# Side-chain changes in a minibinder against a Drosophila metaxin protein

Target, a Drosophila metaxin glutathione S-transferase domain-containing protein: METDMDVANALGETLGAAESMPEDTLGESLPWPQDVHLYQPPEETQLLLPERASCLAVKTYLRMCRLPYAERQCDNAEFMSPGGRLTKLPLLRLGRHLLTEFVPIVGHVEVTQLSHALSAWLSAEEREDMRSMVTHAENTFTLAELHQCYLQPQNYASHTQPRNGAAHPWPLSSIRRHEKRDQALRLLRVYQWHELDTAAVRAQLQQCCQLLSDKLEQVETETDSQLIASYLYGAQLCELDALVFGHVAAILASQLVSSMLAETVRGYPRLIAHSRRIDEAFYEGKQLAGEQ

Starting minibinder, 78 residues: GIESRARRLRAKARYLLFLVRETEDSPEQRRRYRYLARKLQRLERQLEEADSEEEYEELYREMADFFRELIRELKRRQ

Backbone model:
């Protein structure tokens, strides 16, 4: 089509140096839509801890990328998919596209938004490692949050049950509570977390937090500066920073009756400091104001 | 190496093809999608059958041209 041979030859000339370029986006980007919306249920009455964490991770990621979006609170956010099935949160509308969950949203930005993507400065090895850590951290935090929201009896009664049915009058409220509980239990069962007690969940969360804390310690040692922002892979941000912030900040701000998650995270001062740096940079400290 | 780069570019192209499907609004756009889908399928088969660095280099170039074609299609649908 156009002068594709000339473009192909230019790419061929740099094949030996291709590892220094951004991940194979080939310099093409799509425009970012004018009306990008992040949908979530009302935070105080309907939003669960795992959903708040994931929504915050996506909002933080988009802010880090300098990609504008508007927040929309909507009683029916979880039913925006065709056919009225439960839709996982966070839900991002990009023109005609609906994207859900952190990893697919990041993947969209990484493919379509070259100049805004966060991972291009990482080496190929670092990027692969970072993406593996994103998957591990997202699973570990989300499963721990779901376990404590659905399988810890005091948290289920005080946090989860009131929120899961709040959008609807009876009997639809009861039906939605069953649907959401069934969905959460299926996920926990897939990863065999449905059988863990709170102590075993704490151990899993501690392992993940320790890995992240060790990563921050390594970066701090290499930079030797408390005044330069130190993130998980260096002085620049990547999507793992947004994910970890979303979960750590949401856990710290949660007021679950059984507070194992927050107590565990508070045992990792480097994670707290990391979240405060991000909160100050992108939210003026407002996400962690209650944590003091 | 060039093989892993070609496979990653194939994955990105598959995602863009999904976006093309999602923006379909007309019979012309449906025919265009079918053409693009068949083209990607052929490239994926060739990638599975390739077993030399020279073959992967050629497939990378073809996939790069196809990736650019998908981006142009999505821009037209804006």
């Amino acid at each position: 089509m156009e002068t594709d041979m000339d473009v192909a030859n230019a790419l061929g000339e740099t094949l030996g140096a291709a590892e220094s370029m951004p991940e194979d986006t080939l310099g093409e980007s799509l425009p970012w839509p004018q009306d990008v919306h992040l949908y979530q249920p009302p935070e105080e009455t309907q939003l669960l801890l795992p959903e708040r964490a994931s929504c915050l991770a996506v909002k933080t990621y988009l802010r880090m990328c300098r990609l504008p979006y508007a927040e929309r609170q909507c009683d029916n956010a979880e039913f925006m998919s065709p056919g009225g099935r439960l839709t996982k949160l966070p839900l991002l509308r990009l023109g005609r596209h609906l994207l859900t969950e952190f990893v697919p949203i990041v993947g969209h930005v990484e493919v379509t938004q070259l100049s805004h993507a966060l991972s291009a400065w990482l080496s190929a090895e670092e990027r692969e490692d970072m993406r593996s850590m994103v998957t591990h951290a997202e699973n570990t935090f989300t499963l721990a949050e779901l376990h404590q929201c659905y399988l810890q009896p005091q948290n289920y009664a005080s946090h989860t049950q009131p929120r899961n049915g709040a959008a609807h009058p009876w009997p639809l409220s009861s039906i939605r509570r069953h649907e959401k509980r069934d969905q959460a239990l299926r996920l926990l069962r897939v990863y065999q977390w449905h059988e863990l007690d709170t102590a075993a969940v704490r151990a899993q969360l501690q392992q993940c937090c320790q890995l992240l804390s060790d990563k921050l310690e390594q970066v701090e040692t290499e930079t030797d500066s408390q005044l330069i922002a130190s993130y998980l892979y260096g002085a620049q941000l990547c999507e793992l920073d947004a994910l970890v912030f979303g979960h750590v900040a949401a856990i710290l701000a949660s007021q679950l009756v059984s507070s194992m998650l927050a107590e565990t995270v508070r045992g990792y001062p480097r994670l707290i400091a990391h979240s405060r740096r991000i909160d100050e940079a992108f939210y003026e400290g407002k996400q962690l104001a209650g944590e003091q | 190496g060039i093989e892993s780069r070609a496979r990653r570019l194939r994955a990105k192209a598959r995602y863009l093809l999904f976006l093309v499907r999602e923006t379909e609004d007309s019979p012309e756009q449906r025919r265009r999608y079918r053409y693009l889908a068949r083209k990607l399928q052929r490239l994926e088969r060739q990638l599975e059958e390739a077993d030399s660095e020279e073959e992967y280099e050629e497939l990378y170039r073809e996939m790069a041209d196809f990736f650019r074609e998908l981006i142009r299609e999505l821009k037209r649908r804006q």

The starting binder met the target with its first and third helices. Helix 1 ran from target Glu23 and Asp24, past His108 and Val111 on a target helix, to target Arg96 and His97. Helix 3 lay along a target loop bearing Leu26, Leu30 and Pro31.

All structures and binding outcomes here were computed, and none was measured. Each mutant was made from the running best and compared with it.

## Arg5Leu + Leu19His

Both changes lay in helix 1, where Arg5 formed a salt bridge with target Asp24 and Leu19 rested against target His97. Taken together, they were predicted to disfavor binding strongly. The mutant could not be placed reliably on the target, so its contacts offered no explanation, and neither change could be singled out.

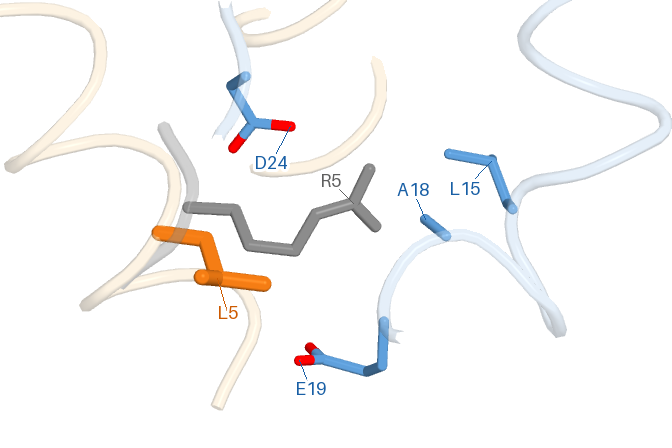
Arg5Leu laid onto the earlier pose near target Glu19 and Asp24, with the old side chain gray, the new one orange and target residues blue. Only one of the repeated predictions is pictured each time, with dashes for its possible hydrogen bonds; the description keeps to bonds found in a majority of the models.

## Arg5Glu

This mutant reversed the charge of Arg5, the partner of target Asp24. Predicted affinity was essentially unaltered, and the starting design remained the running best. Glu5 lost the salt bridge and sat near the like charge of target Glu19, suggesting that the original bridge contributed little.

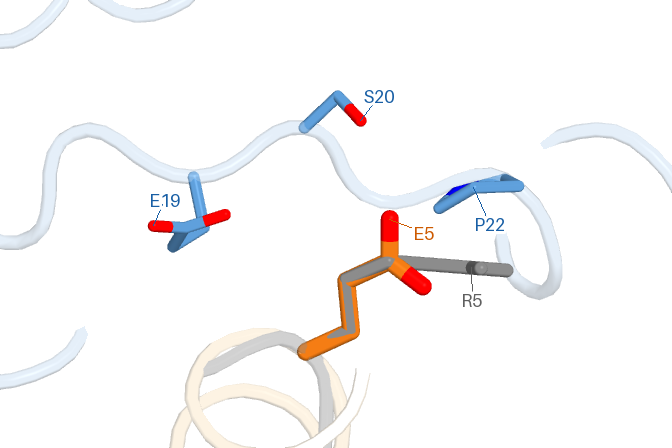
Arg5Glu near target Glu19, Ser20 and Pro22, with the old binder laid onto the new pose.

## Arg8Asp + Ala11Arg

In helix 1, Arg8 lay against target Glu23 and formed a salt bridge with it, while Ala11 had no steady partner. The pair of changes appeared beneficial to modelled binding, and this mutant became the running best.

The binder shifted, Asp8 formed a salt bridge with target Arg131, and binder Leu9 left target Leu26. Arg11 also approached Arg131, a potentially repulsive pairing. The new bridge plausibly outweighed these costs, although the changes were not tested separately.

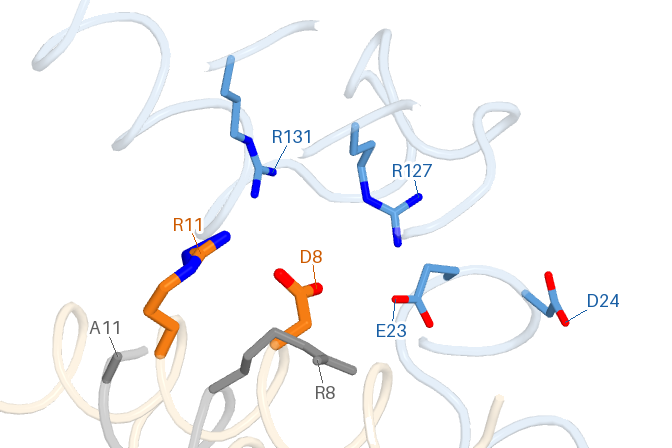
Arg8Asp + Ala11Arg with target Glu23, Asp24, Arg127 and Arg131.

## Tyr60Trp + Ile71Gln

In helix 3, Tyr60 grazed target Glu23, and Ile71 packed against target Ser29 and Leu30. In the models, the changes appeared neutral, and they were not kept. The pose shifted, with Trp60 brushing target Met21 and Thr25 and Gln71 hydrogen-bonding to the backbone of target Leu26 and Glu28. Binder Leu9, Phe67 and Lys75 gained packing while Thr23 lost it, so the rearrangement may have been an even trade.

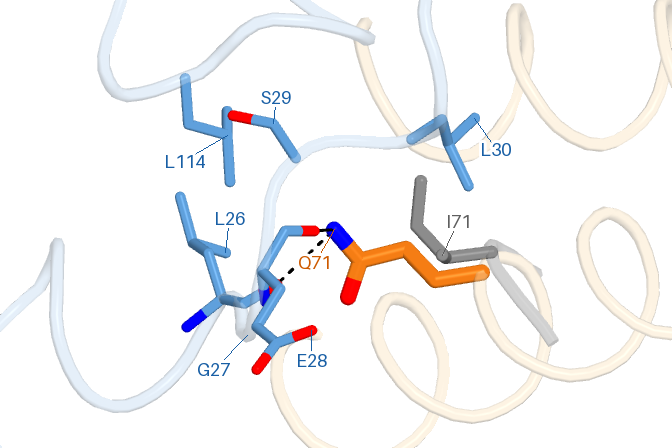
Ile71Gln with target Leu26, Glu28, Ser29 and Leu30.

## Thr23Asp + Arg68Tyr

Thr23 in helix 1 rested on target Arg96, and Arg68 in helix 3 only just reached target Leu26. As a pair, the changes were predicted to disfavor binding and were dropped. Tyr68 packed against Leu26 and hydrogen-bonded to its backbone, but Asp23 merely skimmed target Arg96 and His97, and binder Gln78 left target Pro31. Lost packing may have been the cost, as placing an acid near arginine produced no salt bridge in return.

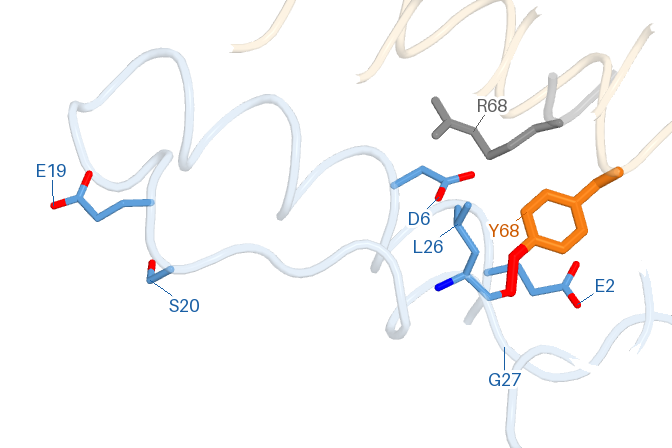
Arg68Tyr with target Glu19, Ser20, Leu26 and Gly27.

## Asp8Ser + Thr23Ile

These helix 1 changes replaced Asp8, which bridged to target Arg131, and Thr23, which leaned on target Arg96. Computed affinity stayed about the same, and the running best was retained.

In a shifted pose, Ser8 had no steady partner, while Ile23 packed against target Arg96 and His97. Binder Leu9 regained target Leu26 and binder Arg68 bonded to the backbone of target Thr25, though binder Gln78 lost target Pro31. Binder Arg11 also moved clear of Arg131. Added contacts and reduced repulsion may have offset the missing bridge.

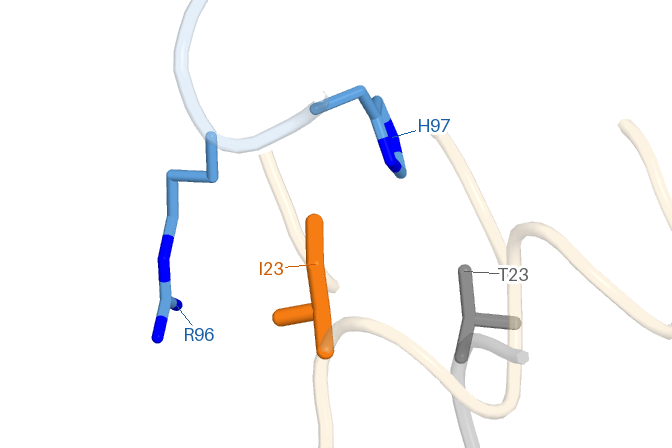
Thr23Ile with target Arg96 and His97.

## Asp8Ser + Arg68Tyr

Serine again replaced the partner of target Arg131, this time with tyrosine in place of Arg68, which grazed target Leu26. The combination appeared severely detrimental to predicted binding and was discarded. No dependable pose emerged to explain why. Each change had fared better with a different companion, suggesting that their effects depended on context.

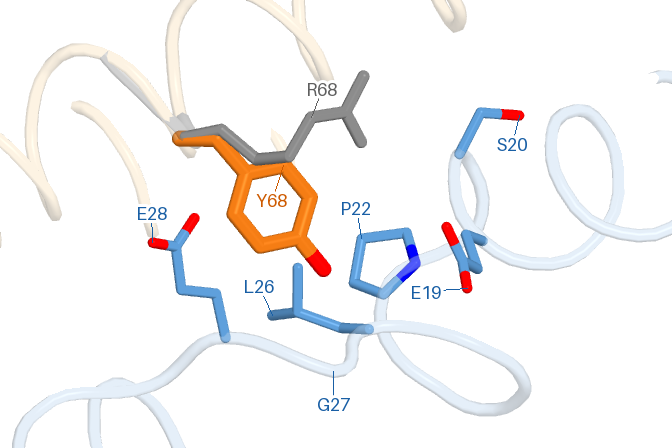
Arg68Tyr laid onto the earlier pose near target Leu26, Gly27 and Glu28.

## Asp8Pro + Arg77Leu

Asp8 paired with target Arg131, and Arg77, at the end of helix 3, made a backbone hydrogen bond to target Arg96. By computation, the changes appeared to compromise binding, and neither was kept. The pose shifted, Pro8 settled against target Glu19, Leu77 scarcely reached Arg96, and binder Arg11 left Arg131. Proline removed the salt bridge and may also have strained helix 1, but its effect could not be separated from that of Leu77.

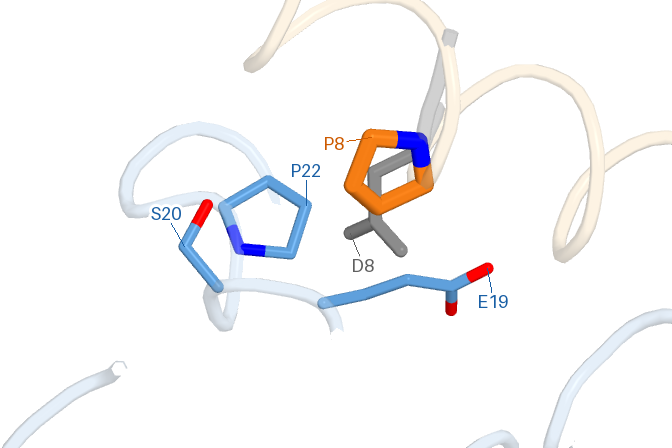
Asp8Pro near target Glu19, Ser20 and Pro22, with the old binder laid onto the new pose.

## Arg5Glu on the Arg8Asp + Ala11Arg background

In the running best, Arg5 of helix 1 no longer had a steady target contact. Taken on its own, Arg5Glu was predicted to favor binding strongly, and this mutant became the running best.

Glu5 formed a salt bridge with target Arg127, packed against target Ala124 and hydrogen-bonded to that residue's backbone. Binder Gly1 and Ser4 gained hydrogen bonds to target Glu125, against which Ser4 also packed. The same change had been neutral in the starting design. The shift that accompanied Arg8Asp + Ala11Arg had probably brought position 5 within reach of a basic patch that suited a carboxylate.

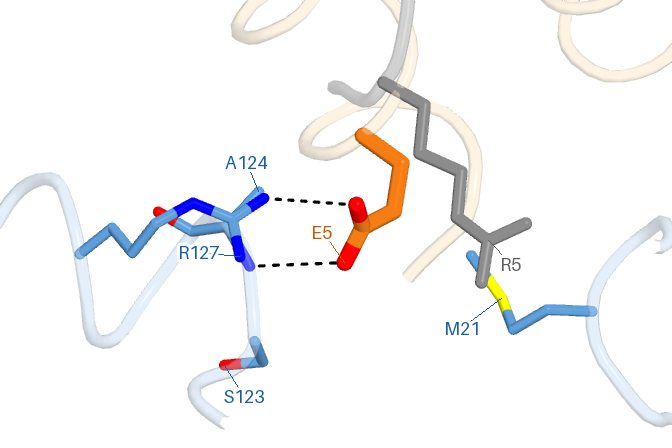
Arg5Glu with target Met21, Ser123, Ala124 and Arg127.

## Leu9Phe

Leu9 of helix 1 lay against target Leu26 in the new running best. Predicted affinity for Leu9Phe was compromised, so leucine stayed. Phe9 found no steady contact, binder Glu5 lost its salt bridge and hydrogen bond, and binder Ser4 lost its hydrogen bond. The larger ring may have displaced the start of the helix, at a cost that a new salt bridge from binder Arg7 to target Glu128 did not repay.

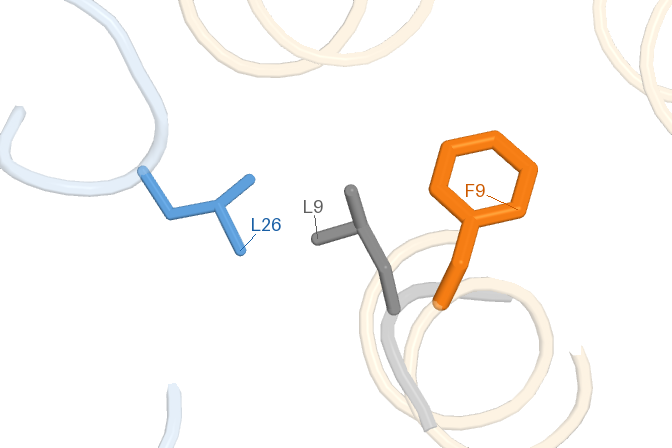
Leu9Phe with target Leu26.

## Phe67Leu

Phe67 of helix 3 nestled among target Leu26, Val111 and Leu114. Phe67Leu appeared detrimental to modelled binding and was set aside. Leu67 held none of those contacts, although binder Ile71 gained packing against target Glu28. Leucine was also hydrophobic, but probably too small to span the patch as the ring had.

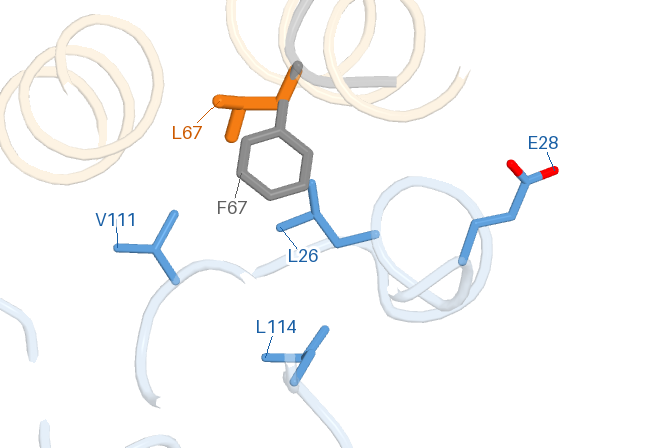
Phe67Leu with target Leu26, Glu28, Val111 and Leu114.

## Asp8Ile

By this stage, Asp8 packed against target Ala124 and formed salt bridges with target Arg127 and Arg131. In the predictions, Asp8Ile appeared to compromise binding severely, and aspartate stayed. Ile8 had no lasting contact, and binder Gly1 and Ser4 lost target Glu125, while binder Leu19 gained target His97. In this background, the carboxylate seemed to anchor the start of helix 1 in a way that a nonpolar side chain could not.

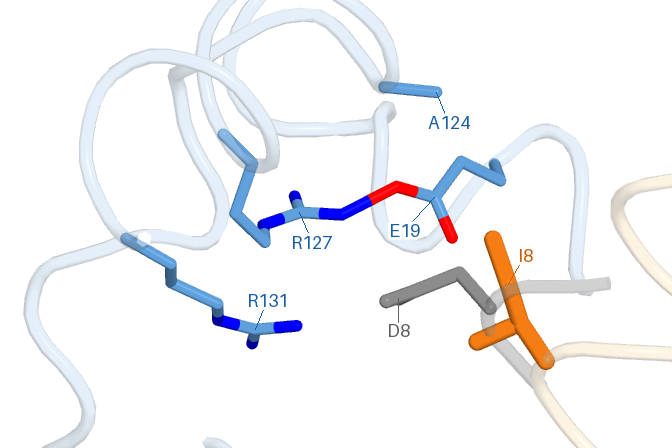
Asp8Ile with target Glu19, Ala124, Arg127 and Arg131.

## Ala6Val + Arg10Met

Neither Ala6 nor Arg10, both in helix 1, touched the target steadily. Taken together, the changes were predicted to be binding-neutral and were not carried forward. Val6 and Met10 also stayed off the interface, the likely reason for the tolerance. New packing of binder Leu19 against target His97 and binder Ile71 against target Glu28 brought no evident advantage.

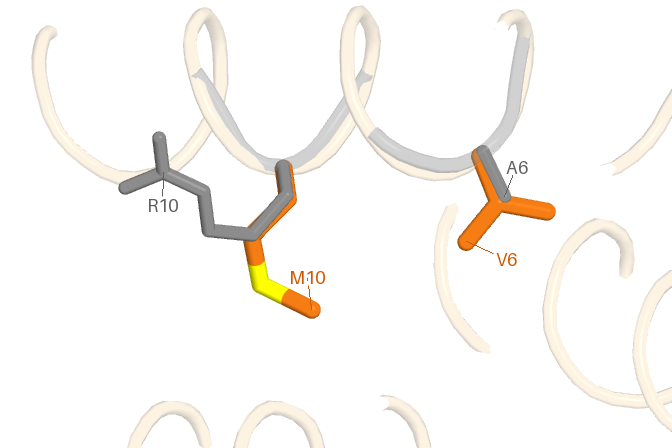
Ala6Val + Arg10Met, with no target residue near enough to draw.

## Glu57Arg

Glu57 in helix 3 had no steady partner on the target. Expected affinity for Glu57Arg was about the same, and the running best stood. Arg57 found no partner either, so the reversed charge probably lay too far from the interface to matter.

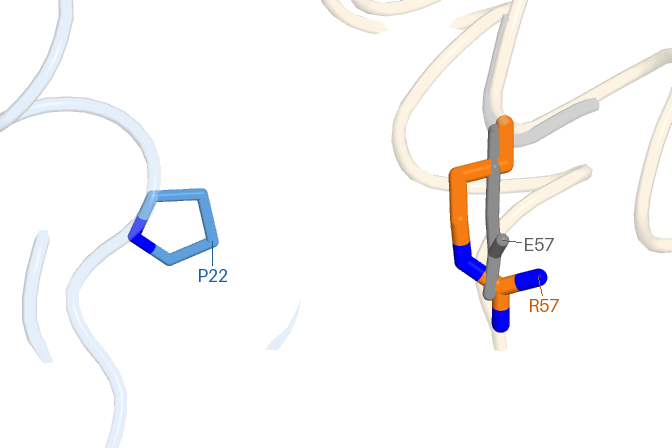
Glu57Arg with target Pro22.

## Arg34Glu

Arg34 sat in helix 2 and made no lasting contact with the target. Arg34Glu appeared inconsequential for predicted binding and was not kept. Glu34 was equally unengaged, consistent with this helix serving mainly as scaffold.

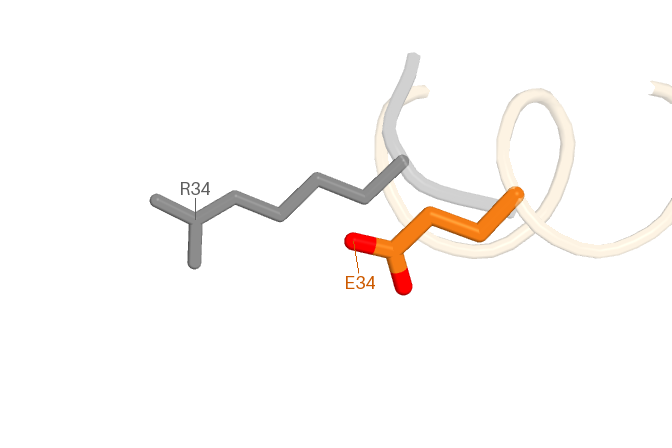
Arg34Glu, with no target residue near enough to draw.

## Glu22His

Glu22, near the end of helix 1, hydrogen-bonded to target His97. In the models, Glu22His appeared to compromise binding, so glutamate stayed. His22 made no steady contact. Histidine can form hydrogen bonds, but its ring presumably lacked the reach or orientation of the flexible glutamate.

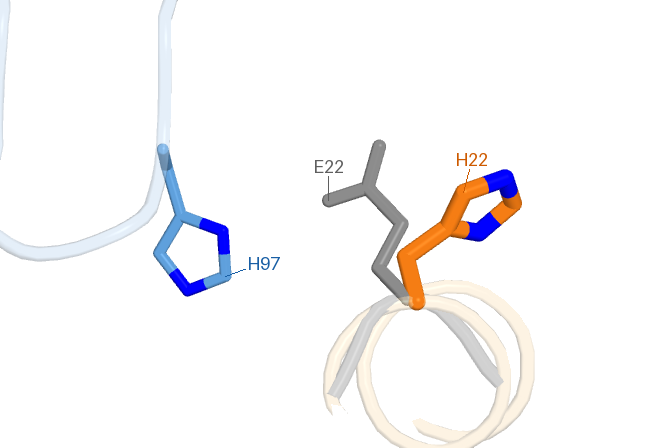
Glu22His with target His97.

## Lys12Phe + Tyr15Thr

In the middle of helix 1, Lys12 packed against target Val111, close to the like charge of target Arg127. Tyr15 lay across target His108 and Val111 and hydrogen-bonded to the histidine. Together, the changes were predicted to disfavor binding strongly and were rejected. No trustworthy pose was obtained. Loss of the tyrosine's reach was a plausible cause, but a poor fit of Phe12 could equally have contributed.

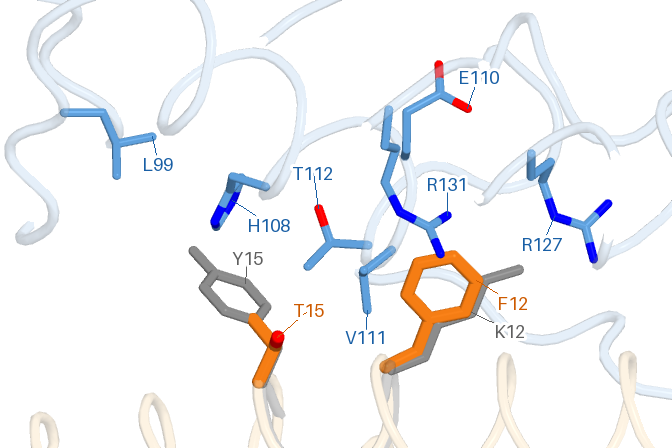
Lys12Phe + Tyr15Thr laid onto the earlier pose near target His108, Val111 and Arg127.

## The final design: Arg5Glu + Arg8Asp + Ala11Arg

Best sequence overall: GIESEARDLRRKARYLLFLVRETEDSPEQRRRYRYLARKLQRLERQLEEADSEEEYEELYREMADFFRELIRELKRRQ

This design was predicted to bind far better than the start, and its interface was modelled with confidence. All of its changes lay early in helix 1, which had exchanged the target's acidic Glu23 and Asp24 for its basic Arg127 and Arg131.

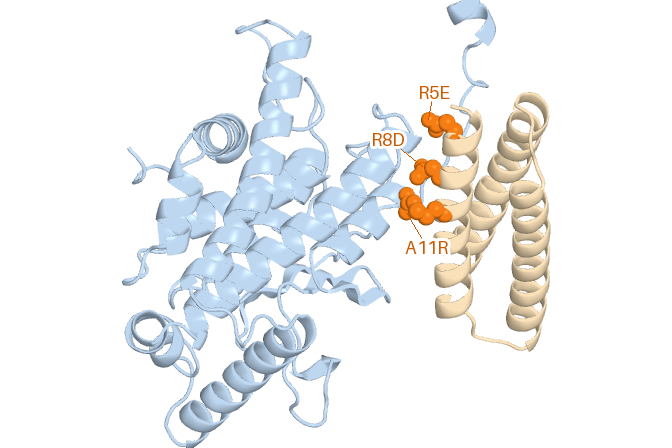
The final complex, with the target pale blue, the binder pale orange and the side chains of Arg5Glu + Arg8Asp + Ala11Arg as orange spheres.

## What this target wants from a binder

The predictions favored acidic side chains at binder positions 5 and 8, facing target Arg127 and Arg131, with Glu5 helping only once Asp8 and Arg11 were present. Arg11 itself was never shown to be an asset. They also favored leucine at position 9 against target Leu26, phenylalanine at 67 across target Leu26, Val111 and Leu114, and glutamate at 22 beside target His97. Binder Lys12 and Tyr15, tested only together, were best left against the target helix bearing His108 and Val111.

Changes to avoid in the final pose, by the same predictions, were a nonpolar residue at 8, a bulkier ring at 9, a smaller side chain at 67 and histidine at 22. Binder positions 6, 10, 34 and 57 tolerated the changes tried but offered no predicted gain.